# Antibody mutations at the interface with an Enterococcus transferase

The target was a transferase from Enterococcus: MGSSERIKIGNNVFIGMKSRILKGVHIGNNVVIGANSLVNKDVSDDCVVAGNLAKVIMSLDEYYKKINNMKNP

The starting Fv, with VH and VL each numbered sequentially: VH: QVQLVQSGAEVKKPGASVKVSCKASGYTITDYPMNWMRQAPGQGLEWMGWIHQKYSEITYADKFQGRVTFTLDTSISTAYMELSRLRSDDTAVYYCARHVLTAFGYYLDKWGQGTLVTVSS VL: DVVMTQSPLSLPVTLGQPASISCRSSQSVLLEGVGTFLHWYLQKPGQSPQLLIYLVSNRYWGVPDRFSGSGSGTDFTLKISRVEAEDVGVYYCMQDLYTPSTFGQGTKLEIK

A model of the two together, with the target as the first chain:
């Protein structure tokens, strides 16, 4: 039962400023957590989540397309 | 083209349940979250929650937690919203709507035609 | 919950004249690197809502350019440069960054 209260975080995870992850939440691989987010549920691989309460905003692939478009308009 | 076609109007008694269907065509239903909203007569829109199967995410607005269930049947491209323990103030038009989540857009772009659910004693 | 407050709630307009609708959010709905999650919908009489403007200022496919959105922080505006008869209906602003997603009360636009 102790492991259910730990936060587990996968590889290649970015956590925005002032975000909180509640006990027992598992974060997958290749995840972006937007600033000022409250993460109260597990987060699947390969996505961007944000908000209070956090939800999927877009896939990580879509996020990279957005970033690349901003650099190379 | 993308279409969302909902099941027909229903009349229910207090305490019953209703299950509204929303059949999607023109896209793969699991690629986008399906949102559910409702609109009581003469009033504004109220978000009930969403289901995003690709990421195994279902979120219910707190007001409906414990009374609402969202499901998908991908074999027939249909989303369902079931609301239990109906009360007269659940009388409303219920809408499904597709949520686009892309690098270039974040919005509800296609809505079903609405399903009137009337709860009366 | 993020409260979305619209004004006016009733907007009678003469055909061909401009119209302006205000929306204020109780807190910022900006996600840096992505955008501000403020959208506008029109519900014409007897119809389901339709998307007009997303992420503050982007017109959805097929929306006439007489519709424009603007704003920053917590204050947003939808403008119609020349109101046409087909613009009659109820306009809603909406945020969908924070759970629950929330709509403004609606602004009923009528031709006077």
């Amino acid at each position: 039962m102790g492991s259910s209260e730990r936060i587990k975080i996968g590889n290649n995870v970015f956590i925005g400023m002032k975000s909180r992850i509640l006990k027992g939440v598992h974060i997958g691989n290749n995840v972006v957590i937007g600033a000022n987010s409250l993460v109260n549920k597990d987060v699947s691989d390969d996505c961007v989540v944000a908000g209070n309460l956090a939800k999927v905003i877009m896939s990580l692939d879509e996020y990279y397309k957005k970033i690349n478009n901003m650099k190379n308009p | 083209q993308v279409q969302l076609v909902q099941s027909g109007a229903e009349v229910k008694k207090p305490g019953a349940s209703v299950k509204v269907s929303c059949k999607a065509s023109g896209y793969t239903i699991t690629d986008y979250p399906m949102n559910w909203m409702r609109q009581a007569p003469g009033q504004g829109l109220e978000w009930m929650g969403w289901i995003h199967q690709k990421y195994s995410e279902i979120t219910y607005a707190d007001k409906f937690q414990g009374r609402v269930t969202f499901t998908l049947d991908t074999s027939i491209s249909t989303a369902y919203m079931e609301l239990s323990r109906l009360r007269s103030d659940d009388t409303a038009v219920y809408y499904c709507a597709r949520h686009v989540l892309t690098a270039f857009g974040y919005y509800l772009d296609k809505w079903g035609q609405g399903t009137l659910v009337t709860v009366s004693s | 919950d993020v409260v979305m407050t619209q004004s006016p709630l009733s907007l009678p307009v003469t055909l061909g004249q401009p119209a302006s609708i205000s929306c204020r959010s109780s807190q910022s709905v900006l996600l840096e690197g992505v955008g501000t999650f403020l959208h506008w919908y029109l519900q014409k009489p007897g119809q389901s809502p339709q998307l007009l403007i997303y992420l503050v200022s982007n017109r959805y496919w097929g929306v006439p350019d007489r519709f424009s959105g603007s704003g920053s922080g917590t204050d947003f505006t939808l403008k119609i440069s020349r109101v046409e008869a087909e613009d009659v209906g109820v306009y809603y602003c909406m945020q969908d960054l924070y759970t629950p997603s929330t709509f403004g009360q609606g602004t009923k636009l009528e031709i006077k």

All structures and binding effects here are computed estimates, untested by experiment.

## CDR-H3 and CDR-L1 at the target helix

The first mutant paired VH A103P with VL V34Y. The alanine lay against target E62, K65 and K66, hydrogen-bonding through its backbone to E62 and K66. The valine touched target Y63 and K66, with its backbone also bonded to K66. The result was a large predicted loss, and no reliable pose emerged. Proline lacks a backbone NH and tyrosine needs more room, so either could have disturbed the fit.

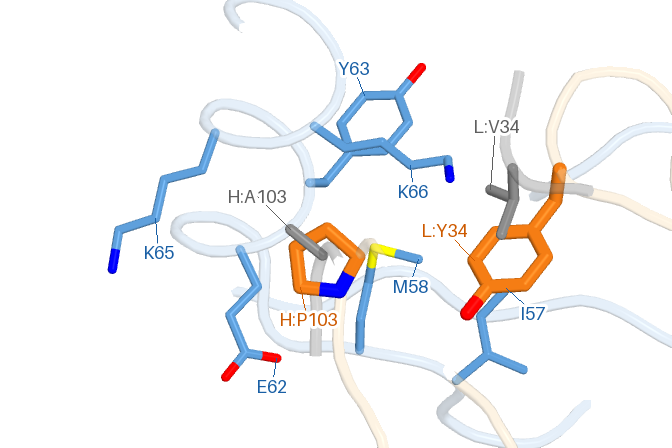
VH A103P and VL V34Y near target E62, Y63, K65 and K66, with old side chains gray, new ones orange and target residues blue. Here and below, any dashes link polar atoms that lie close in one sampled model; a bond that most other predictions lack is treated as absent in the text.

VH T102Y/A103K replaced the same alanine and its neighbor, which only grazed target M58 and E62. This was a far poorer predicted binder than the starting design, and its placement was uncertain. Lysine may have been repelled by target K65 and K66, though the bulky tyrosine could also have been responsible.

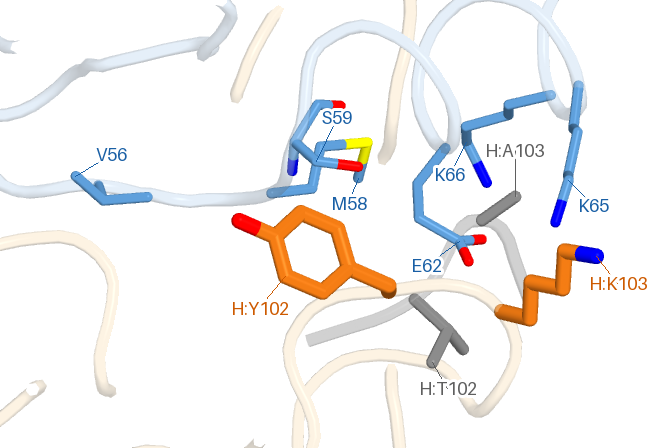
VH T102Y/A103K laid onto the starting pose, beside target M58, E62, K65 and K66.

## The heavy chain around target V56 and I57

VH L101F enlarged a leucine that rested on target V56 and I57. The predicted effect was negative. With no dependable pose to inspect, crowding of the target strand by the rigid ring is only a plausible explanation.

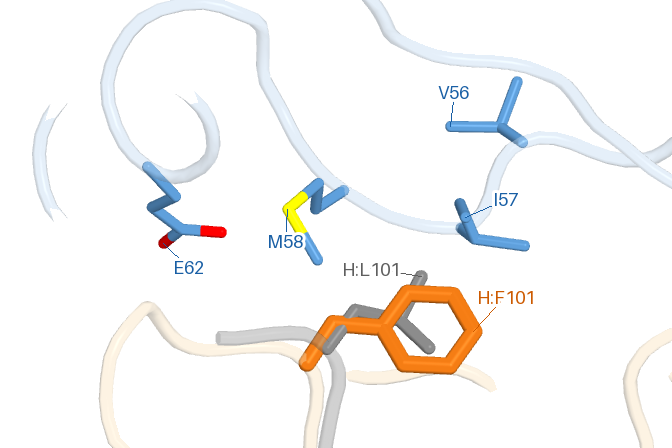
VH L101F beside target V56, I57 and M58.

Next came VH Y55F with VL L31F. The tyrosine contacted target S44, C47 and V56, with a backbone hydrogen bond to S44, while the leucine sat against target G34, A50 and I57. The pair was inferior by the score, so the starting sequence remained the working design. The binding geometry was unresolved, and the missing hydroxyl could not be separated from the added bulk as a cause.

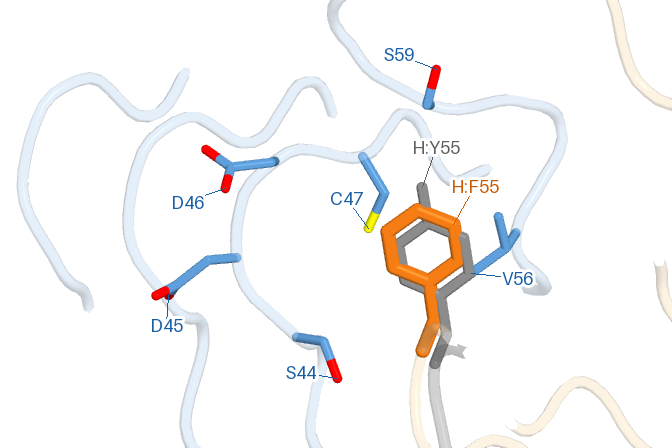
VH Y55F beside target S44, C47 and V56.

VH Y55R put a flexible, positively charged side chain in place of that ring against target S44, C47 and V56. It was predicted to be very harmful and gave no trustworthy pose. In this background, arginine may have been unable to make up for the lost aromatic packing.

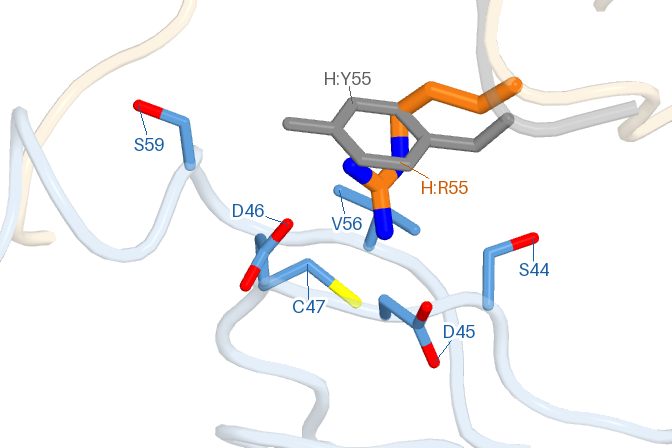
VH Y55R laid onto the starting pose, near target S44, D45, D46 and C47.

VH L101S exchanged the leucine on target V56 and I57 for a small polar residue. The mutant was a better predicted binder and became the working design. Serine hydrogen-bonded to the backbone of target I57 and touched M58, although VH Y55 lost its contacts with target S44 and VH A103 stopped packing against target E62. Given the phenylalanine result, this stretch of strand seemed to prefer a compact hydrogen-bonding partner to hydrophobic bulk.

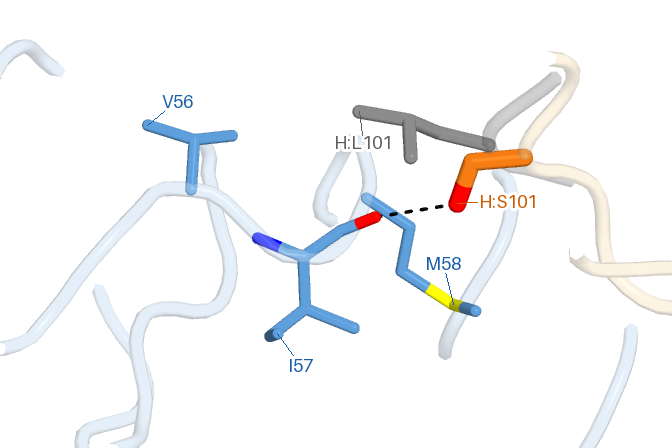
VH L101S beside target V56, I57 and M58.

VH Y106I swapped a ring that leaned on target I57 for a branched aliphatic group. A large predicted loss followed, with no well-defined complex. Isoleucine is also hydrophobic, but perhaps lacked the reach and flat face needed to cover target I57.

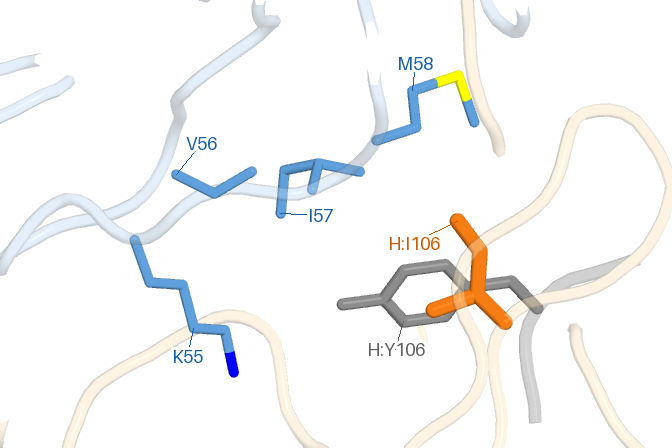
VH Y106I beside target K55, V56 and I57.

VH Y55F, now made alone, removed the hydroxyl from a tyrosine touching target C47 and V56. It was far inferior to the working design by the score and could not be placed reliably. The hydroxyl appeared to matter, but the contacts did not explain why, since it had shown no hydrogen bond to the target.

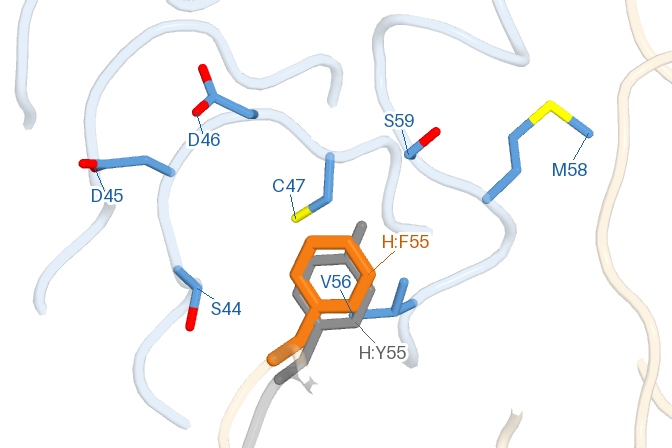
VH Y55F among target S44, C47, V56 and S59.

VH H52F/F104S changed a histidine against target V56 and a phenylalanine against target N69. Together they gave a predicted gain, and both were carried forward. VH F52 kept the V56 contact, VH S104 had no lasting partner, and the backbone of VH Y55 regained its bond to target S44. Phenylalanine may have suited the nonpolar valine better, but neither mutation was tested alone.

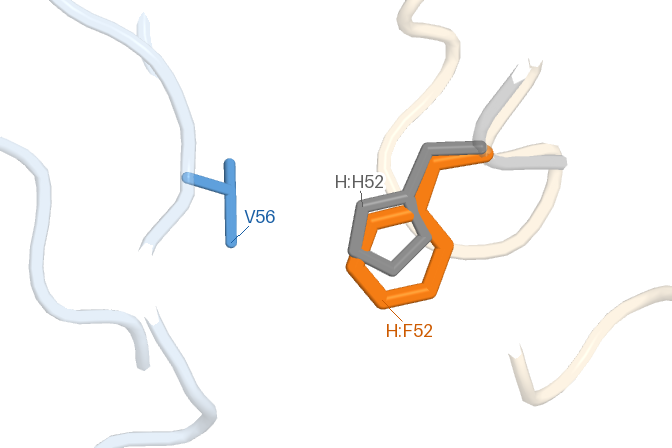
VH H52F beside target V56.

## Heavy and light chain contacts around the target lysines and strand

VH E57R/I58D altered adjacent CDR-H2 residues. The glutamate formed a salt bridge with target K41, lay against K55 and hydrogen-bonded to the V56 backbone; the isoleucine only brushed K41. The predicted effect was strongly negative, and the pose was uncertain. Reversing a charge near those lysines was a likely cause, though the aspartate may have contributed.

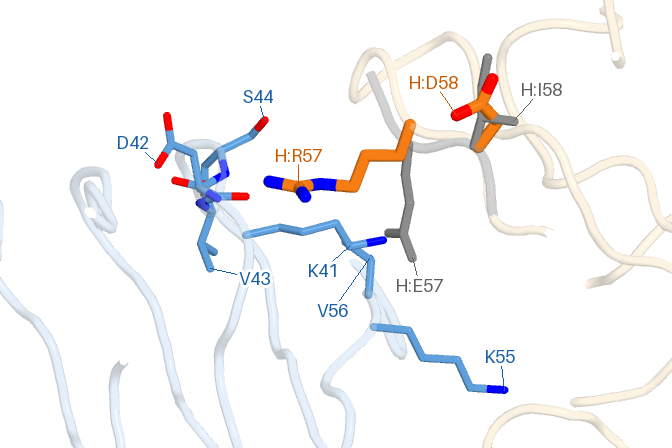
VH E57R/I58D laid onto the working design's pose, near target K41, K55 and V56.

VL V34E introduced an acid where valine touched target Y63 and K66 and bonded to K66 through its backbone. This made a much poorer predicted binder. Glutamate kept the backbone bond and added a salt bridge to K66, but gave up the valine's packing. Despite new light chain contacts elsewhere, the VH S101 bond to target I57 and the VH E57 salt bridge also disappeared. An exposed charge pair probably could not repay those losses.

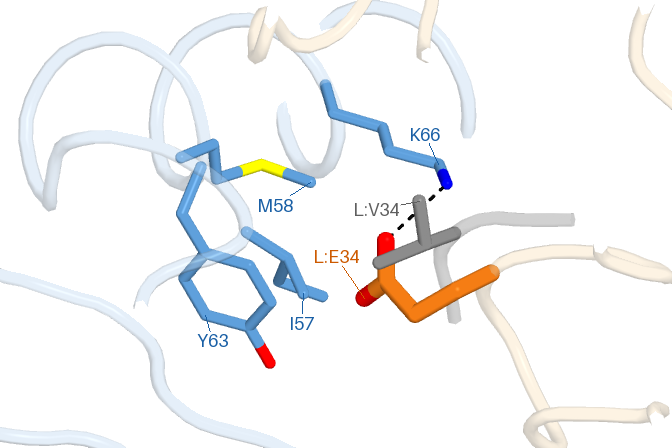
VL V34E beside target Y63 and K66.

Another mutant combined VH Y106P, at the ring on target I57, with VL D96S, at a residue whose backbone bonded to target K55. It was predicted to be very harmful, and no clear binding mode emerged. Losing the ring would fit the earlier isoleucine result, but proline's rigidity or the missing aspartate could also have reshaped the loops.

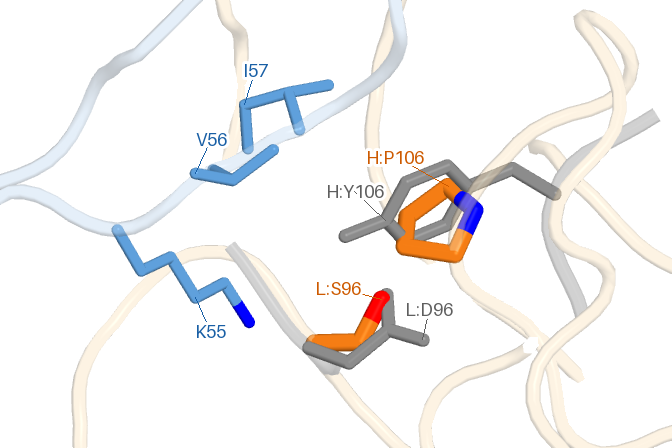
VH Y106P and VL D96S laid onto the working design's pose, beside target K55, V56 and I57.

VH F52S with VL L97V shrank the phenylalanine on target V56 and a leucine that skimmed target K55 and I57. The outcome was a predicted loss. Serine made no steady contact, and valine only grazed K55. VH Y55 gained a bond to the target S59 backbone, but VH E57 let go of target K55 and V56. The ring at VH 52 may have helped seat CDR-H2, although its share of the loss was not isolated.

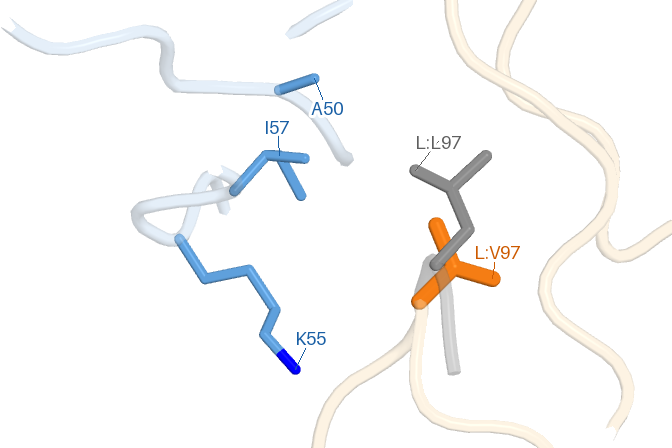
VL L97V near target A50, K55 and I57.

VH S101D came with VL L55V. The serine bonded to the target I57 backbone and touched M58, whereas the leucine had no stable target contact. The mutant was far inferior by the score and lacked a credible pose. Aspartate normally cannot donate a side-chain hydrogen bond as serine does, and nearby target E62 may have repelled it. An indirect effect of VL L55V remained possible.

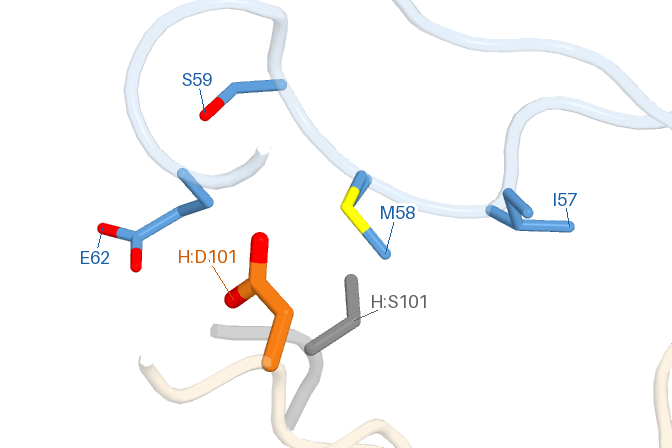
VH S101D near target I57, M58 and E62.

## CDR-L3, CDR-H2 and CDR-L1 at the edges of the site

VL Y98H replaced a tyrosine resting on target G51. It was predicted to be helpful and joined the working design. Histidine hydrogen-bonded to the backbone of target N52, and neighboring VL L97 settled against target A50 and G51. Target K41 traded its salt bridge with VH E57 for a bond to the VH I58 backbone. The smaller polar ring probably let CDR-L3 fit the target loop more closely.

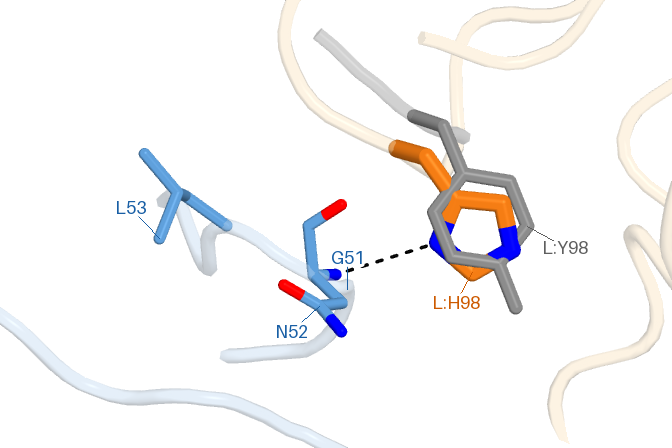
VL Y98H beside target G51, N52 and L53.

VH Y55R was then tried in this background, where the tyrosine touched target S44, C47, V56 and S59 and bonded to S44 through its backbone. Predicted binding was essentially unchanged, and tyrosine was retained. Arginine bonded to target S44 and the backbones of D45 and D46 while still touching C47 and V56. However, VH F52 and E57 lost contacts with the target strand, possibly cancelling the benefit. The contrast with its earlier large predicted loss showed how much the surrounding sequence can matter.

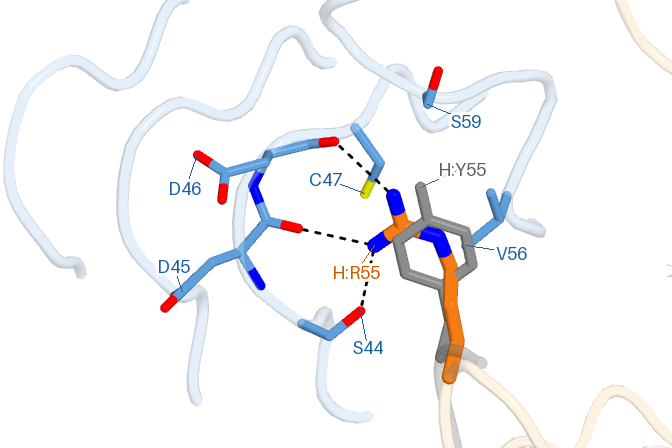
VH Y55R among target S44, D45, D46, C47 and V56.

VL G33N added a side chain to a glycine in faint contact with target Y63, K66, I67 and M70. The predicted effect was strongly negative. Asparagine only brushed Y63, and the VL L97 backbone lost its bond to target K55. These changes hardly explained so large a drop; perhaps CDR-L1 depended on glycine's small size or backbone freedom.

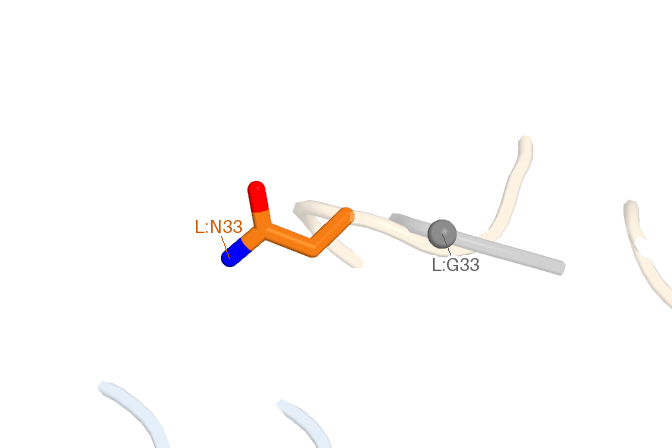
VL G33N, with no target residue close enough to be drawn.

VL T99W enlarged a threonine that sat against target L53 and hydrogen-bonded to its backbone through both main chain and hydroxyl. The mutant was a poorer predicted binder. Tryptophan kept the main-chain bond and touched target L53 and K55, but the hydroxyl bond was gone, as was the VL L97 bond to K55. Extra surface apparently did not compensate for well-placed polar contacts.

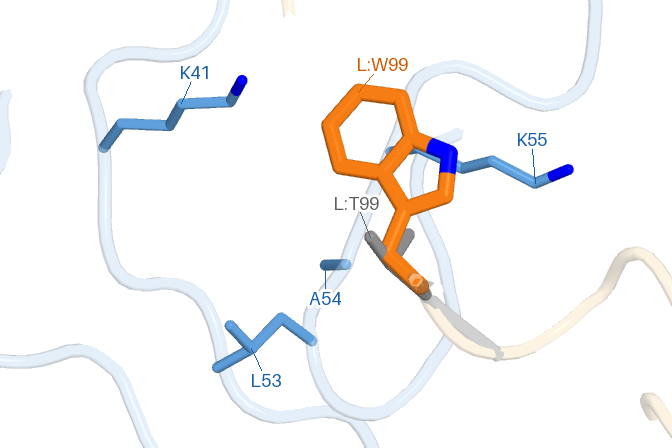
VL T99W near target L53, A54 and K55.

## The whole interface

The best design carried VH H52F/L101S/F104S and VL Y98H. It was a far better predicted binder than the start, with moderate confidence in its modeled interface.

Its sequence: VH: QVQLVQSGAEVKKPGASVKVSCKASGYTITDYPMNWMRQAPGQGLEWMGWIFQKYSEITYADKFQGRVTFTLDTSISTAYMELSRLRSDDTAVYYCARHVSTASGYYLDKWGQGTLVTVSS VL: DVVMTQSPLSLPVTLGQPASISCRSSQSVLLEGVGTFLHWYLQKPGQSPQLLIYLVSNRYWGVPDRFSGSGSGTDFTLKISRVEAEDVGVYYCMQDLHTPSTFGQGTKLEIK

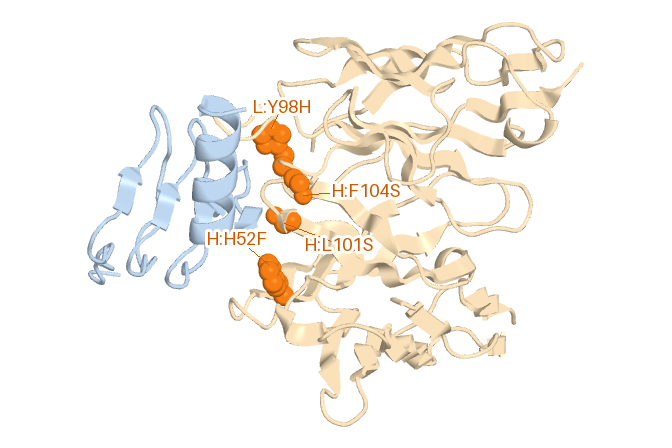
The final complex, with the target pale blue, the binder pale orange and side chains that differ from the start as orange spheres.

The predictions favored a binder that covered the nonpolar side chains of the target's K55 to M58 strand while hydrogen-bonding to its backbone. VH W50 lay on target K55, VH F52 and Y55 on V56, and VH Y106 with VL L31 and F37 on I57. Compact polar side chains were preferred opposite the target backbone: serine at VH 101, histidine at VL 98 and threonine at VL 99. Along the helix, the models favored keeping small VH A103 and VL G33 and hydrophobic VL V34, while the ring at VH 104 was dispensable, at least alongside VH H52F.

The predictions argued against bulky rings at VH 101 or VL 99, removing the ring at VH 106, and trading the packing of VL V34 for a salt bridge. At VH 55, tyrosine was the safest choice, with phenylalanine disfavored and arginine tolerated only in the later background. Paired mutations also suggested, less firmly, avoiding positive charge at VH 57 or 103 near the target's lysines, and negative charge at VH 101.